The starting design is an antibody Fv modelled against the biotinylated protein TB7.3 from Mycobacterium tuberculosis, and it sits on the target almost entirely by its heavy chain. All structures and binding effects here are computed rather than measured, so they may be mistaken.

Target: AEDVRAEIVASVLEVVVNEGDQIDKGDVVVLLESMKMEIPVLAEAAGTVSKVAVSVGDVIQAGDLIAVIS

Starting design: VH: QVQLVQSGAEVKKPGASVKVSCKGSGYIFAALSIHWVRQAPGQRLEWIGEIDPQDGETKYNQKFKGRVTLTVDISASTAYMELSSLRSEDTAVYYCARQLKRGGVRLLDIWGQGTLVTVSS VL: DVVMTQSPLSLPVTPGEPASISCRSSQSLLLSNGRNSLNWYLQKPGQSPQLLIYGASDRFSGVPDRFSGSGSGTDFTLKISRVEAEDVGVYYCMQADEDSGTFGQGTKVEIK

The two are predicted to dock like this:
């Protein structure tokens, strides 16, 4: 299992995955924005998305959960 | 704003080399692969290759292997394509494009403006 | 190597009419997750290509809903439900295998 977490303060531009999706290593999970820079958040391992914890427009903090990959 | 900005047009003689640059801005450059694609006048788009900025791993269209070298400079957020032993049929517009992967599908979402390379005697 | 074949190569249309473009791959593009490694790009006159459809059927962000893609395996179709003047250009299908990429010949859509 992989917890996908924010590494910095950011807003959520796009949530690319849905719960139940089968994804591969390197797939985009979300696109974030911080300081006017797009930050793609990529899956580090293949799996099924078991939880999506964020929505477009959310402002999230370092350490906040974005998604769980099982 | 995410963009890729390429170097200006080049005129070269047969046998020379050309190096085209592609500077990324507005996103974490090292996070996503860069592809190179060319289009000769009146012809289809033709994939040249790709480079992963993190480790420098490259993949090339076999047609160009031996003549093309892809590199990156992470500190400058810039990718380079060098094509050697130029021939007149290498006259084309050369594009860089960044890759995303969505649902297992590799796609090219942002493209540079293109660089015209003219090879003439 | 994968060969991508488009038809028609030239498609004159009247504004407001539908358009349909076919793309055939010499090898199956079906992935194990049920999606296809097939994308559609539009190159408007004088511009760089832009992504329209990925995974055979998914519209990319900002692409109008008059564009739709369908097909699986080796046979794919791009449809434009009502062609507008801004839709003129050359449409390319592309296979996006992990180790390569191949474009079709292109289909030039123009107003007649």
């Amino acid at each position: 299992a992989e917890d996908v977490r924010a590494e910095i303060v950011a807003s959520v531009l796009e949530v690319v995955v849905n719960e139940g999706d089968q994804i591969d290593k390197g797939d985009v999970v979300v696109l974030l924005e911080s300081m006017k820079m797009e930050i793609p958040v990529l899956a580090e391992a293949a799996g099924t998305v078991s939880k999506v914890a964020v929505s477009v427009g959310d402002v999230i903090q370092a350490g906040d959960l974005i998604a769980v990959i099982s | 704003q995410v963009q890729l900005v390429q170097s200006g047009a080049e005129v070269k003689k047969p046998g020379a080399s050309v190096k085209v640059s592609c500077k990324g801005s507005g996103y974490i450059f090292a996070a996503l692969s860069i592809h190179w694609v060319r289009q000769a006048p009146g012809q289809r788009l033709e994939w040249i290759g790709e480079i992963d900025p993190q480790d420098g791993e490259t993949k090339y269209n076999q047609k160009f292997k031996g003549r093309v070298t892809l590199t990156v400079d992470i500190s400058a957020s810039t990718a380079y394509m060098e094509l050697s032993s130029l021939r007149s049929e290498d006259t084309a517009v050369y594009y860089c494009a960044r890759q995303l992967k969505r649902g297992g599908v590799r796609l090219l979402d942002i493209w540079g403006q293109g660089t015209l390379v003219t090879v003439s005697s | 190597d994968v060969v991508m074949t488009q038809s028609p190569l030239s498609l004159p249309v009247t504004p407001g009419e539908p358009a349909s473009i076919s793309c055939r791959s010499s090898q199956s593009l079906l992935l194990s997750n049920g999606r296809n490694s097939l994308n559609w790009y539009l190159q408007k006159p004088g511009q760089s290509p832009q992504l329209l459809i990925y995974g055979a059927s998914d519209r990319f962000s900002g692409v109008p809903d008059r564009f739709s893609g369908s097909g699986s395996g080796t046979d794919f179709t791009l449809k434009i439900s009502r062609v507008e003047a801004e839709d003129v250009g050359v449409y390319y299908c592309m296979q996006a295998d992990e180790d390569s990429g191949t474009f079709g010949q292109g289909t030039k859509v123009e107003i007649k």

Numbering runs sequentially along each chain. Binder residues are marked heavy or light, and unmarked residues belong to the target.

Two loops share the work. CDR-H1 lies along a target strand, where heavy G26 and heavy I28 form main-chain hydrogen bonds with E38. Heavy I28 also rests against I39, and heavy L32 against P40. Heavy V2 and heavy Y27 flank E38, which takes a salt bridge from heavy R98 at the base of CDR-H3.

The rest of CDR-H3 covers an acid-rich surface. Heavy L100 leans on V28, while heavy K101 hydrogen-bonds to the backbones of K25 and V28. Heavy R102 lies over V16 and pairs with E14, and the backbone of heavy G104 bonds to D27.

## Round 1: heavy 32

The mutation is L to W at heavy position 32, and the calculation strongly disfavors it. Where leucine meets only P40, tryptophan spreads over V28, P40 and L42. However, heavy L100 loses V28, and both heavy Y27 and heavy I28 lose their contacts with E38. The large ring probably crowds out its neighbours, and a new bond from light S61 to E14 does not compensate. The starting sequence remains the working design.

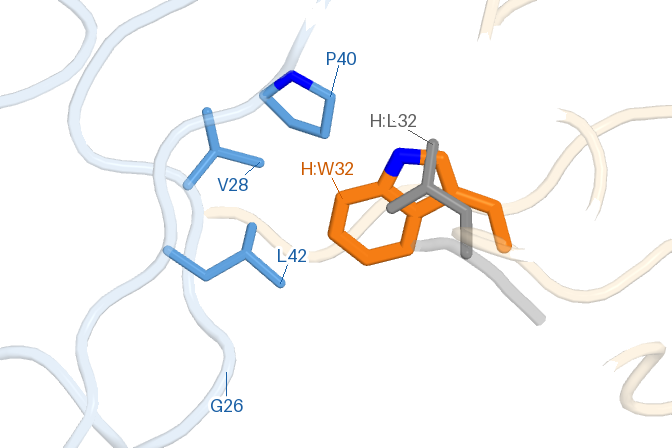
L to W at heavy 32 beside G26, V28, P40 and L42, with the old side chain gray, the new one orange and target residues blue. The close-ups each come from a single predicted structure, whose polar contacts are dashed; only those that persist from model to model count as bonds in the text.

## Round 2: heavy 98 and 103

R to Y at heavy position 98 comes with G to N at heavy position 103. Predicted binding is greatly reduced, and both are dropped. The Fv can no longer be placed reliably, so there are no new contacts to read. Heavy G103 only grazes D27 in the working design, whereas heavy R98 supplies the countercharge to E38. That makes the neutral tyrosine the likelier cause, though the pair is tested together.

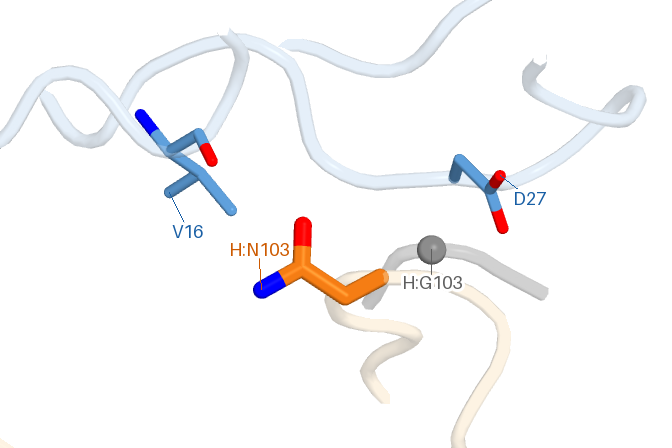
G to N at heavy 103, with target V16 and D27.

## Round 3: heavy 26 and 103, light 61

Three tyrosines go in: G to Y at heavy positions 26 and 103, and S to Y at light position 61. Predicted binding is essentially unchanged, and the working design stays. Heavy Y26 keeps the bond to E38, which needs only backbone. Heavy Y103 reaches V16 and D21 and bonds to the V16 main chain, while light Y61 gives up serine's faint contact with E14. The added contacts bring no evident net benefit.

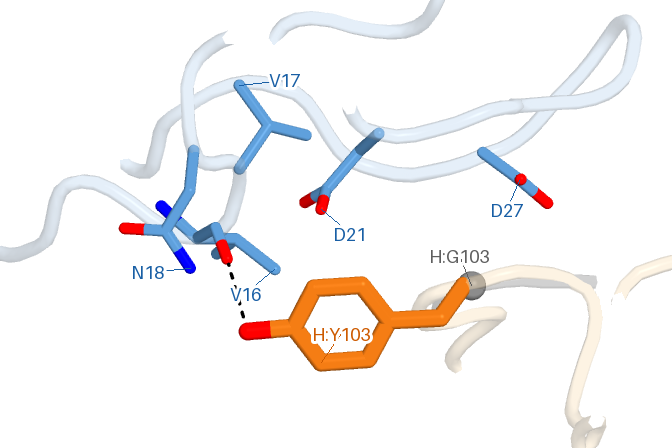
G to Y at heavy 103, with target V16, V17, N18, D21 and D27.

## Round 4: heavy 102 and 104

R to F at heavy position 102, together with G to K at heavy position 104, is heavily disfavored and is not kept. Phenylalanine lies against V16, V17, D21 and D27 but cannot replace the salt bridge to E14. The lysine finds no stable partner despite the nearby acids, and glycine's backbone bond to D27 is gone. The Fv shifts, giving heavy K101 salt bridges to D24 and D27 but pulling heavy I28 off its strand. Changes in one loop appear able to unseat the other.

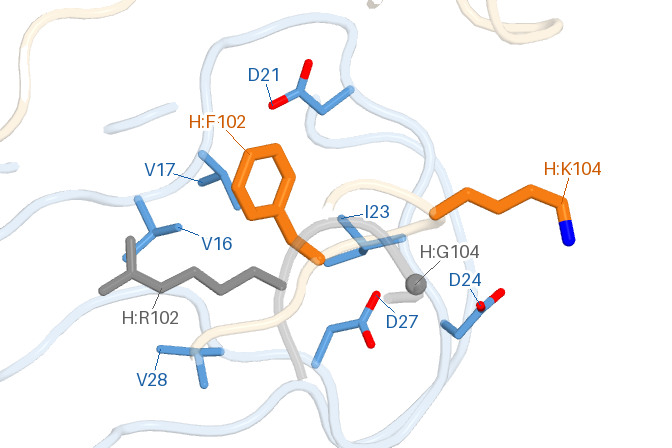
R to F at heavy 102 and G to K at heavy 104, among target residues including V16, V17, D21 and D27.

## Round 5: heavy 31 and 104

With A to I at heavy position 31 and G to S at heavy position 104, predicted binding is improved, and both enter the working design. Alanine only brushes P40 and L42, while isoleucine is long enough to settle against the proline ring. Serine keeps the backbone bond to D27 and adds side-chain hydrogen bonds to D24 and D27, a natural role for a small hydroxyl between two carboxylates. This round alone cannot divide the credit.

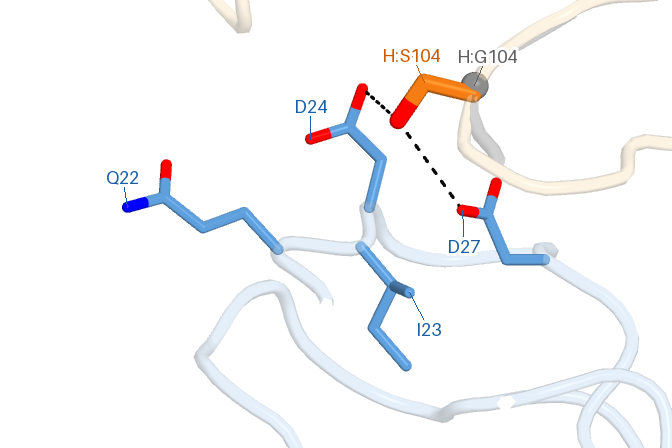
G to S at heavy 104, with target Q22, I23, D24 and D27.

## Round 6: heavy 26, 27 and 32

The heavy chain takes G to Q at position 26, Y to R at position 27 and L to I at position 32. Predicted binding falls sharply, and the set is discarded. The Fv docks differently: heavy Q26 bonds to the backbone of L13 instead of E38, heavy R27 pairs with E33 while still touching E38, and heavy I32 leaves P40 for a glancing contact with L31. The new salt bridge seems a poor exchange for the original strand pairing.

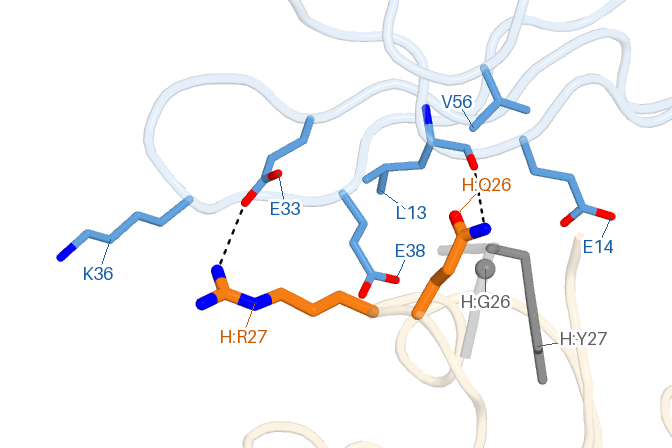
Y to R at heavy 27 and G to Q at heavy 26 near target L13, E33 and E38, with the old binder laid onto the new pose.

## Round 7: heavy 30 and 100, light 37

A to T at heavy position 30, L to M at heavy position 100 and S to G at light position 37 are together favored by the calculation. All three are carried forward. Methionine keeps leucine's contact with V28 and extends to L31, as a longer, flexible side chain can on a hydrophobic patch. Heavy I31 also picks up L42. The other two positions make no lasting target contact before or after, so methionine is the plausible contributor, although indirect effects remain possible.

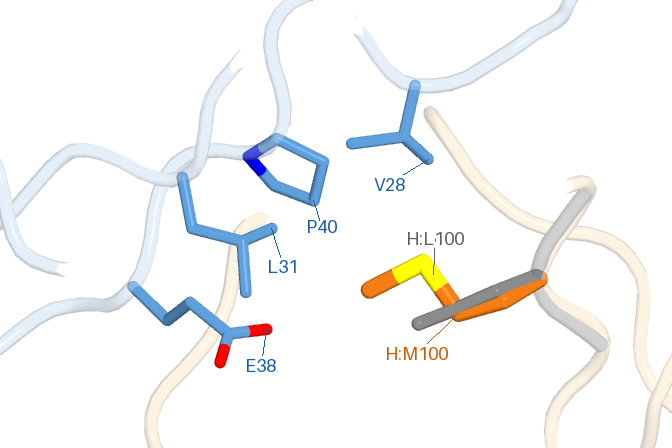
L to M at heavy 100, with target V28, L31, E38 and P40.

## Round 8: heavy 104

S to G at heavy position 104 restores the starting residue, and predicted binding is reduced. The backbone bond to D27 survives, but the hydroxyl's bonds to D24 and D27 go. Packing also loosens at I39, P40 and L31. Because this mutation stands alone, it shows that the serine itself contributes in the model, and the working design keeps it.

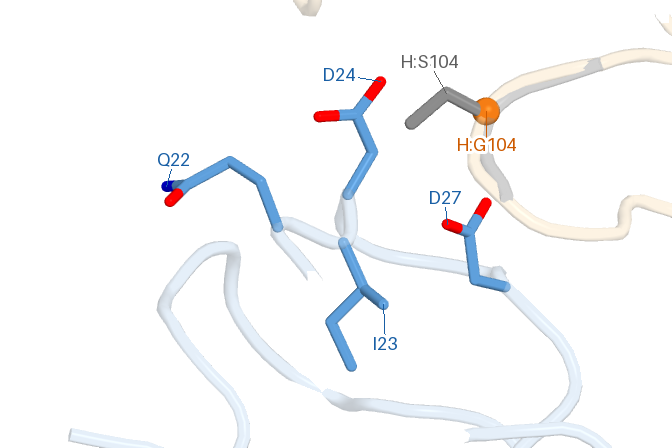
S to G at heavy 104, with target Q22, I23, D24 and D27.

## Round 9: heavy 28

I to P at heavy position 28 improves predicted binding and joins the working design. Proline has no amide hydrogen, and isoleucine's main-chain bond to E38 disappears, but the ring contacts M37 as well as I39. Elsewhere heavy K101 gains a salt bridge to D27, while heavy Y27, I31 and L32 ease away from E38, L42 and P40, respectively. These exchanges do not obviously explain the gain. Proline may stiffen CDR-H1 in a shape that suits the strand.

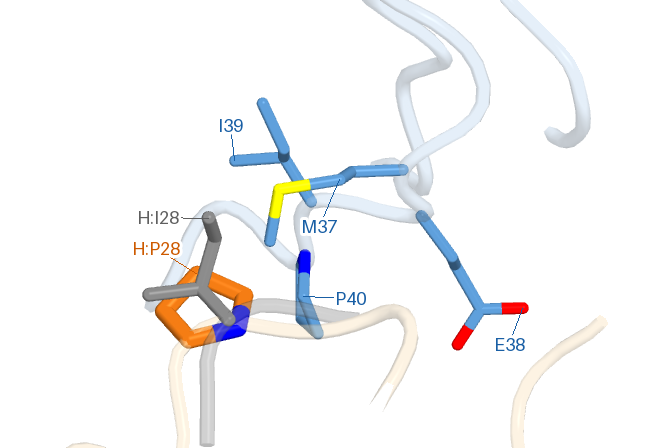
I to P at heavy 28, with target M37, E38, I39 and P40.

## Round 10: heavy 28 and 32

Next come P to L at heavy position 28 and L to D at heavy position 32, a pair the calculation disfavors by a wide margin. Neither is retained. Heavy L28 holds I39 but loses M37. Heavy D32 makes no stable contact where leucine skims P40, and a carboxylate is probably ill suited to that nonpolar neighbourhood. D24 also trades its bond with heavy S104 for one with light N33. Either mutation could be responsible.

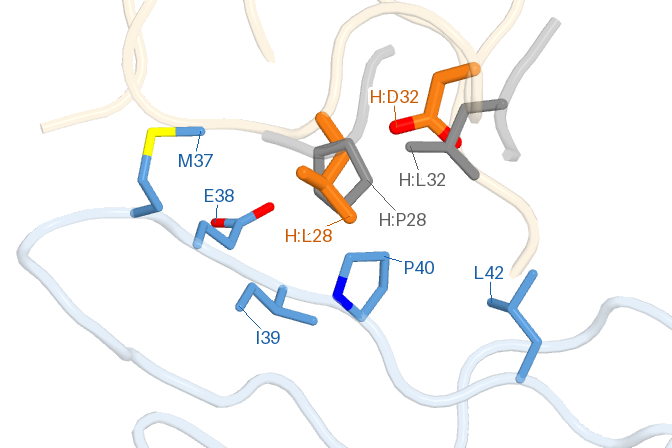
P to L at heavy 28 and L to D at heavy 32, with target M37, E38, I39, P40 and L42.

## Round 11: heavy 101, light 35

K to M at heavy position 101 is paired with R to E at light position 35. Predicted binding drops steeply, leaving the working design as it is. The model finds no dependable placement for this variant. Methionine has roughly lysine's length but cannot form its salt bridge to D27. Light R35 has no consistent target contact, yet both mutations make the binder more negative, which likely counts against it opposite an acidic surface.

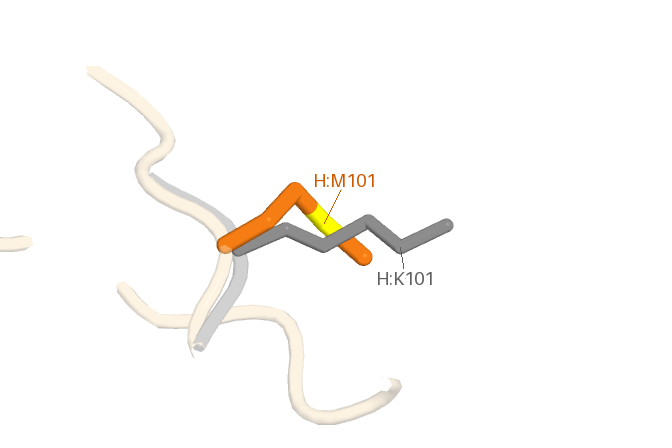
K to M at heavy 101, with the old binder laid onto the new pose and no target residue near enough to draw.

## Round 12: heavy 100 and 104

M to S at heavy position 100 plus S to G at heavy position 104 is disfavored, and both are set aside. The short serine scarcely reaches V28, and glycine again forfeits the hydroxyl bonds to D24 and D27. The salt bridges from heavy R98 and heavy K101 also vanish, despite new hydrogen bonds from heavy G103 to D27 and light N33 to D24. Since the glycine is disfavored alone in round 8, the cost of losing methionine is unclear.

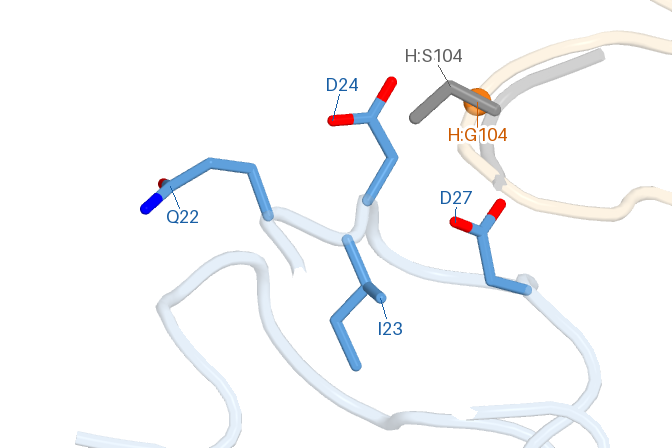
S to G at heavy 104, beside target Q22, I23, D24 and D27.

## Round 13: heavy 103

G to N at heavy position 103, now by itself, leaves predicted binding about the same and is not adopted. Asparagine replaces a marginal contact with D27 by a hydrogen bond to D21, while heavy P28 slips off I39. The tolerance for asparagine points further toward the loss of heavy R98 as the trouble in round 2, although the surrounding sequence has since changed.

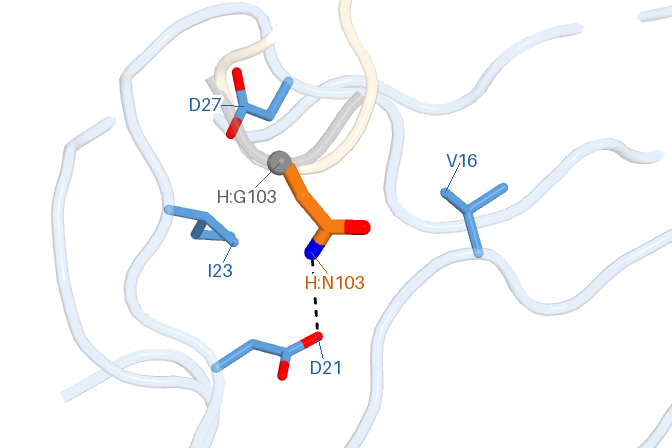
G to N at heavy 103, with target V16, D21, I23 and D27.

## Round 14: heavy 28, 101 and 103

The heavy chain receives P to H at position 28, K to Y at position 101 and G to E at position 103. The combination is strongly disfavored and goes no further. No trustworthy complex emerges, so only the old contacts offer clues. The proline against M37 and I39 is removed, as is the lysine paired with D27, and a glutamate enters near D21 and D27. Charge repulsion is a reasonable guess, but no single mutation is isolated.

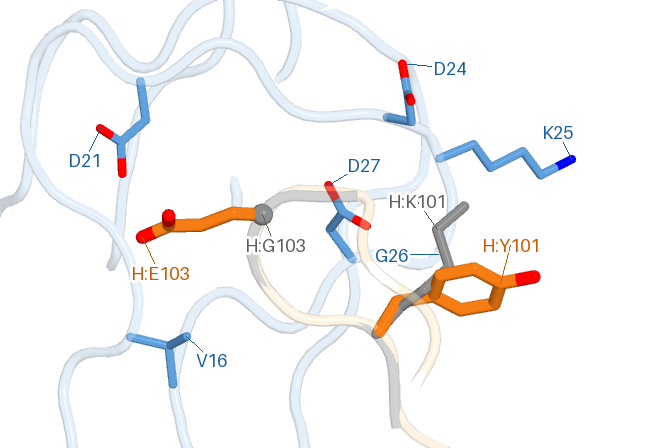
K to Y at heavy 101 and G to E at heavy 103, among target residues including D21, D24, K25 and D27.

## Round 15: heavy 104

S to G at heavy position 104 is tried with heavy P28 now in place, and once more predicted binding is reduced. Glycine retains only its backbone bond to D27. Heavy K101 moves its salt bridge from D27 to D24, and the heavy G103 backbone bonds to D27, but this rearrangement apparently cannot replace the hydroxyl. Serine stays.

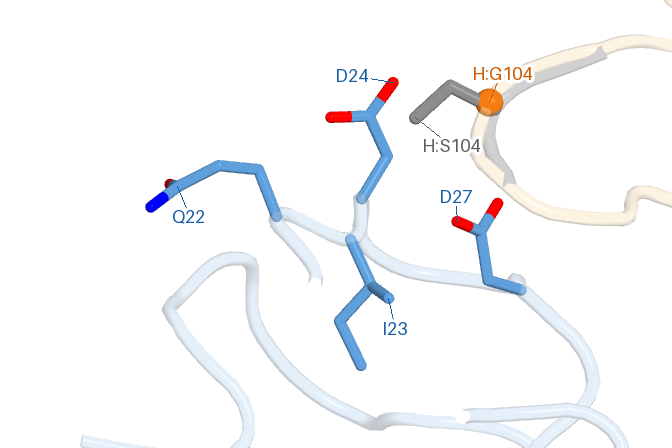
S to G at heavy 104, near target Q22, I23, D24 and D27.

## What the target wants

The best design is the working design from round 9: VH: QVQLVQSGAEVKKPGASVKVSCKGSGYPFTILSIHWVRQAPGQRLEWIGEIDPQDGETKYNQKFKGRVTLTVDISASTAYMELSSLRSEDTAVYYCARQMKRGSVRLLDIWGQGTLVTVSS VL: DVVMTQSPLSLPVTPGEPASISCRSSQSLLLSNGRNGLNWYLQKPGQSPQLLIYGASDRFSGVPDRFSGSGSGTDFTLKISRVEAEDVGVYYCMQADEDSGTFGQGTKVEIK

It carries heavy P28, T30, I31, M100 and S104, along with light G37. Its predicted binding is greatly improved over the start, and its interface is modelled with confidence.

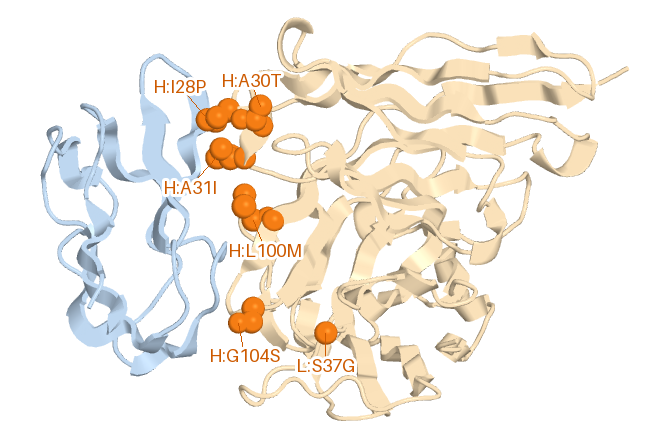
The final complex, with the target pale blue, the binder pale orange and side chains that differ from the start as orange spheres.

The predictions favor a binder that holds two patches at once. Along the strand from M37 to P40, they favor a backbone bond from heavy 26 and a salt bridge from heavy R98, both to E38, with nonpolar side chains alongside. Proline at heavy 28 is supported by a single mutation. Isoleucine at heavy 31 against P40 and methionine at heavy 100 against V28 fit the pattern, but each arrives in company.

On the acidic patch, the predictions favor positive charge and hydrogen-bond donors: heavy K101 for D27, heavy R102 for E14 and, best established, a small hydroxyl at heavy 104 bridging D24 and D27. The case for the basic residues rests on their contacts and on combined mutations. Heavy 103 accepts asparagine, or tyrosine in combination, without gain, and the light chain contributes only a bond from light S61 to E14.

The changes to avoid, as the calculation sees them, are removing the basic residues of CDR-H3, adding acids near the interface and putting a bulky ring at heavy 32, where every variant that replaces the leucine fares much worse. Extra contacts are not predicted to pay when they displace the binder from the E38 strand.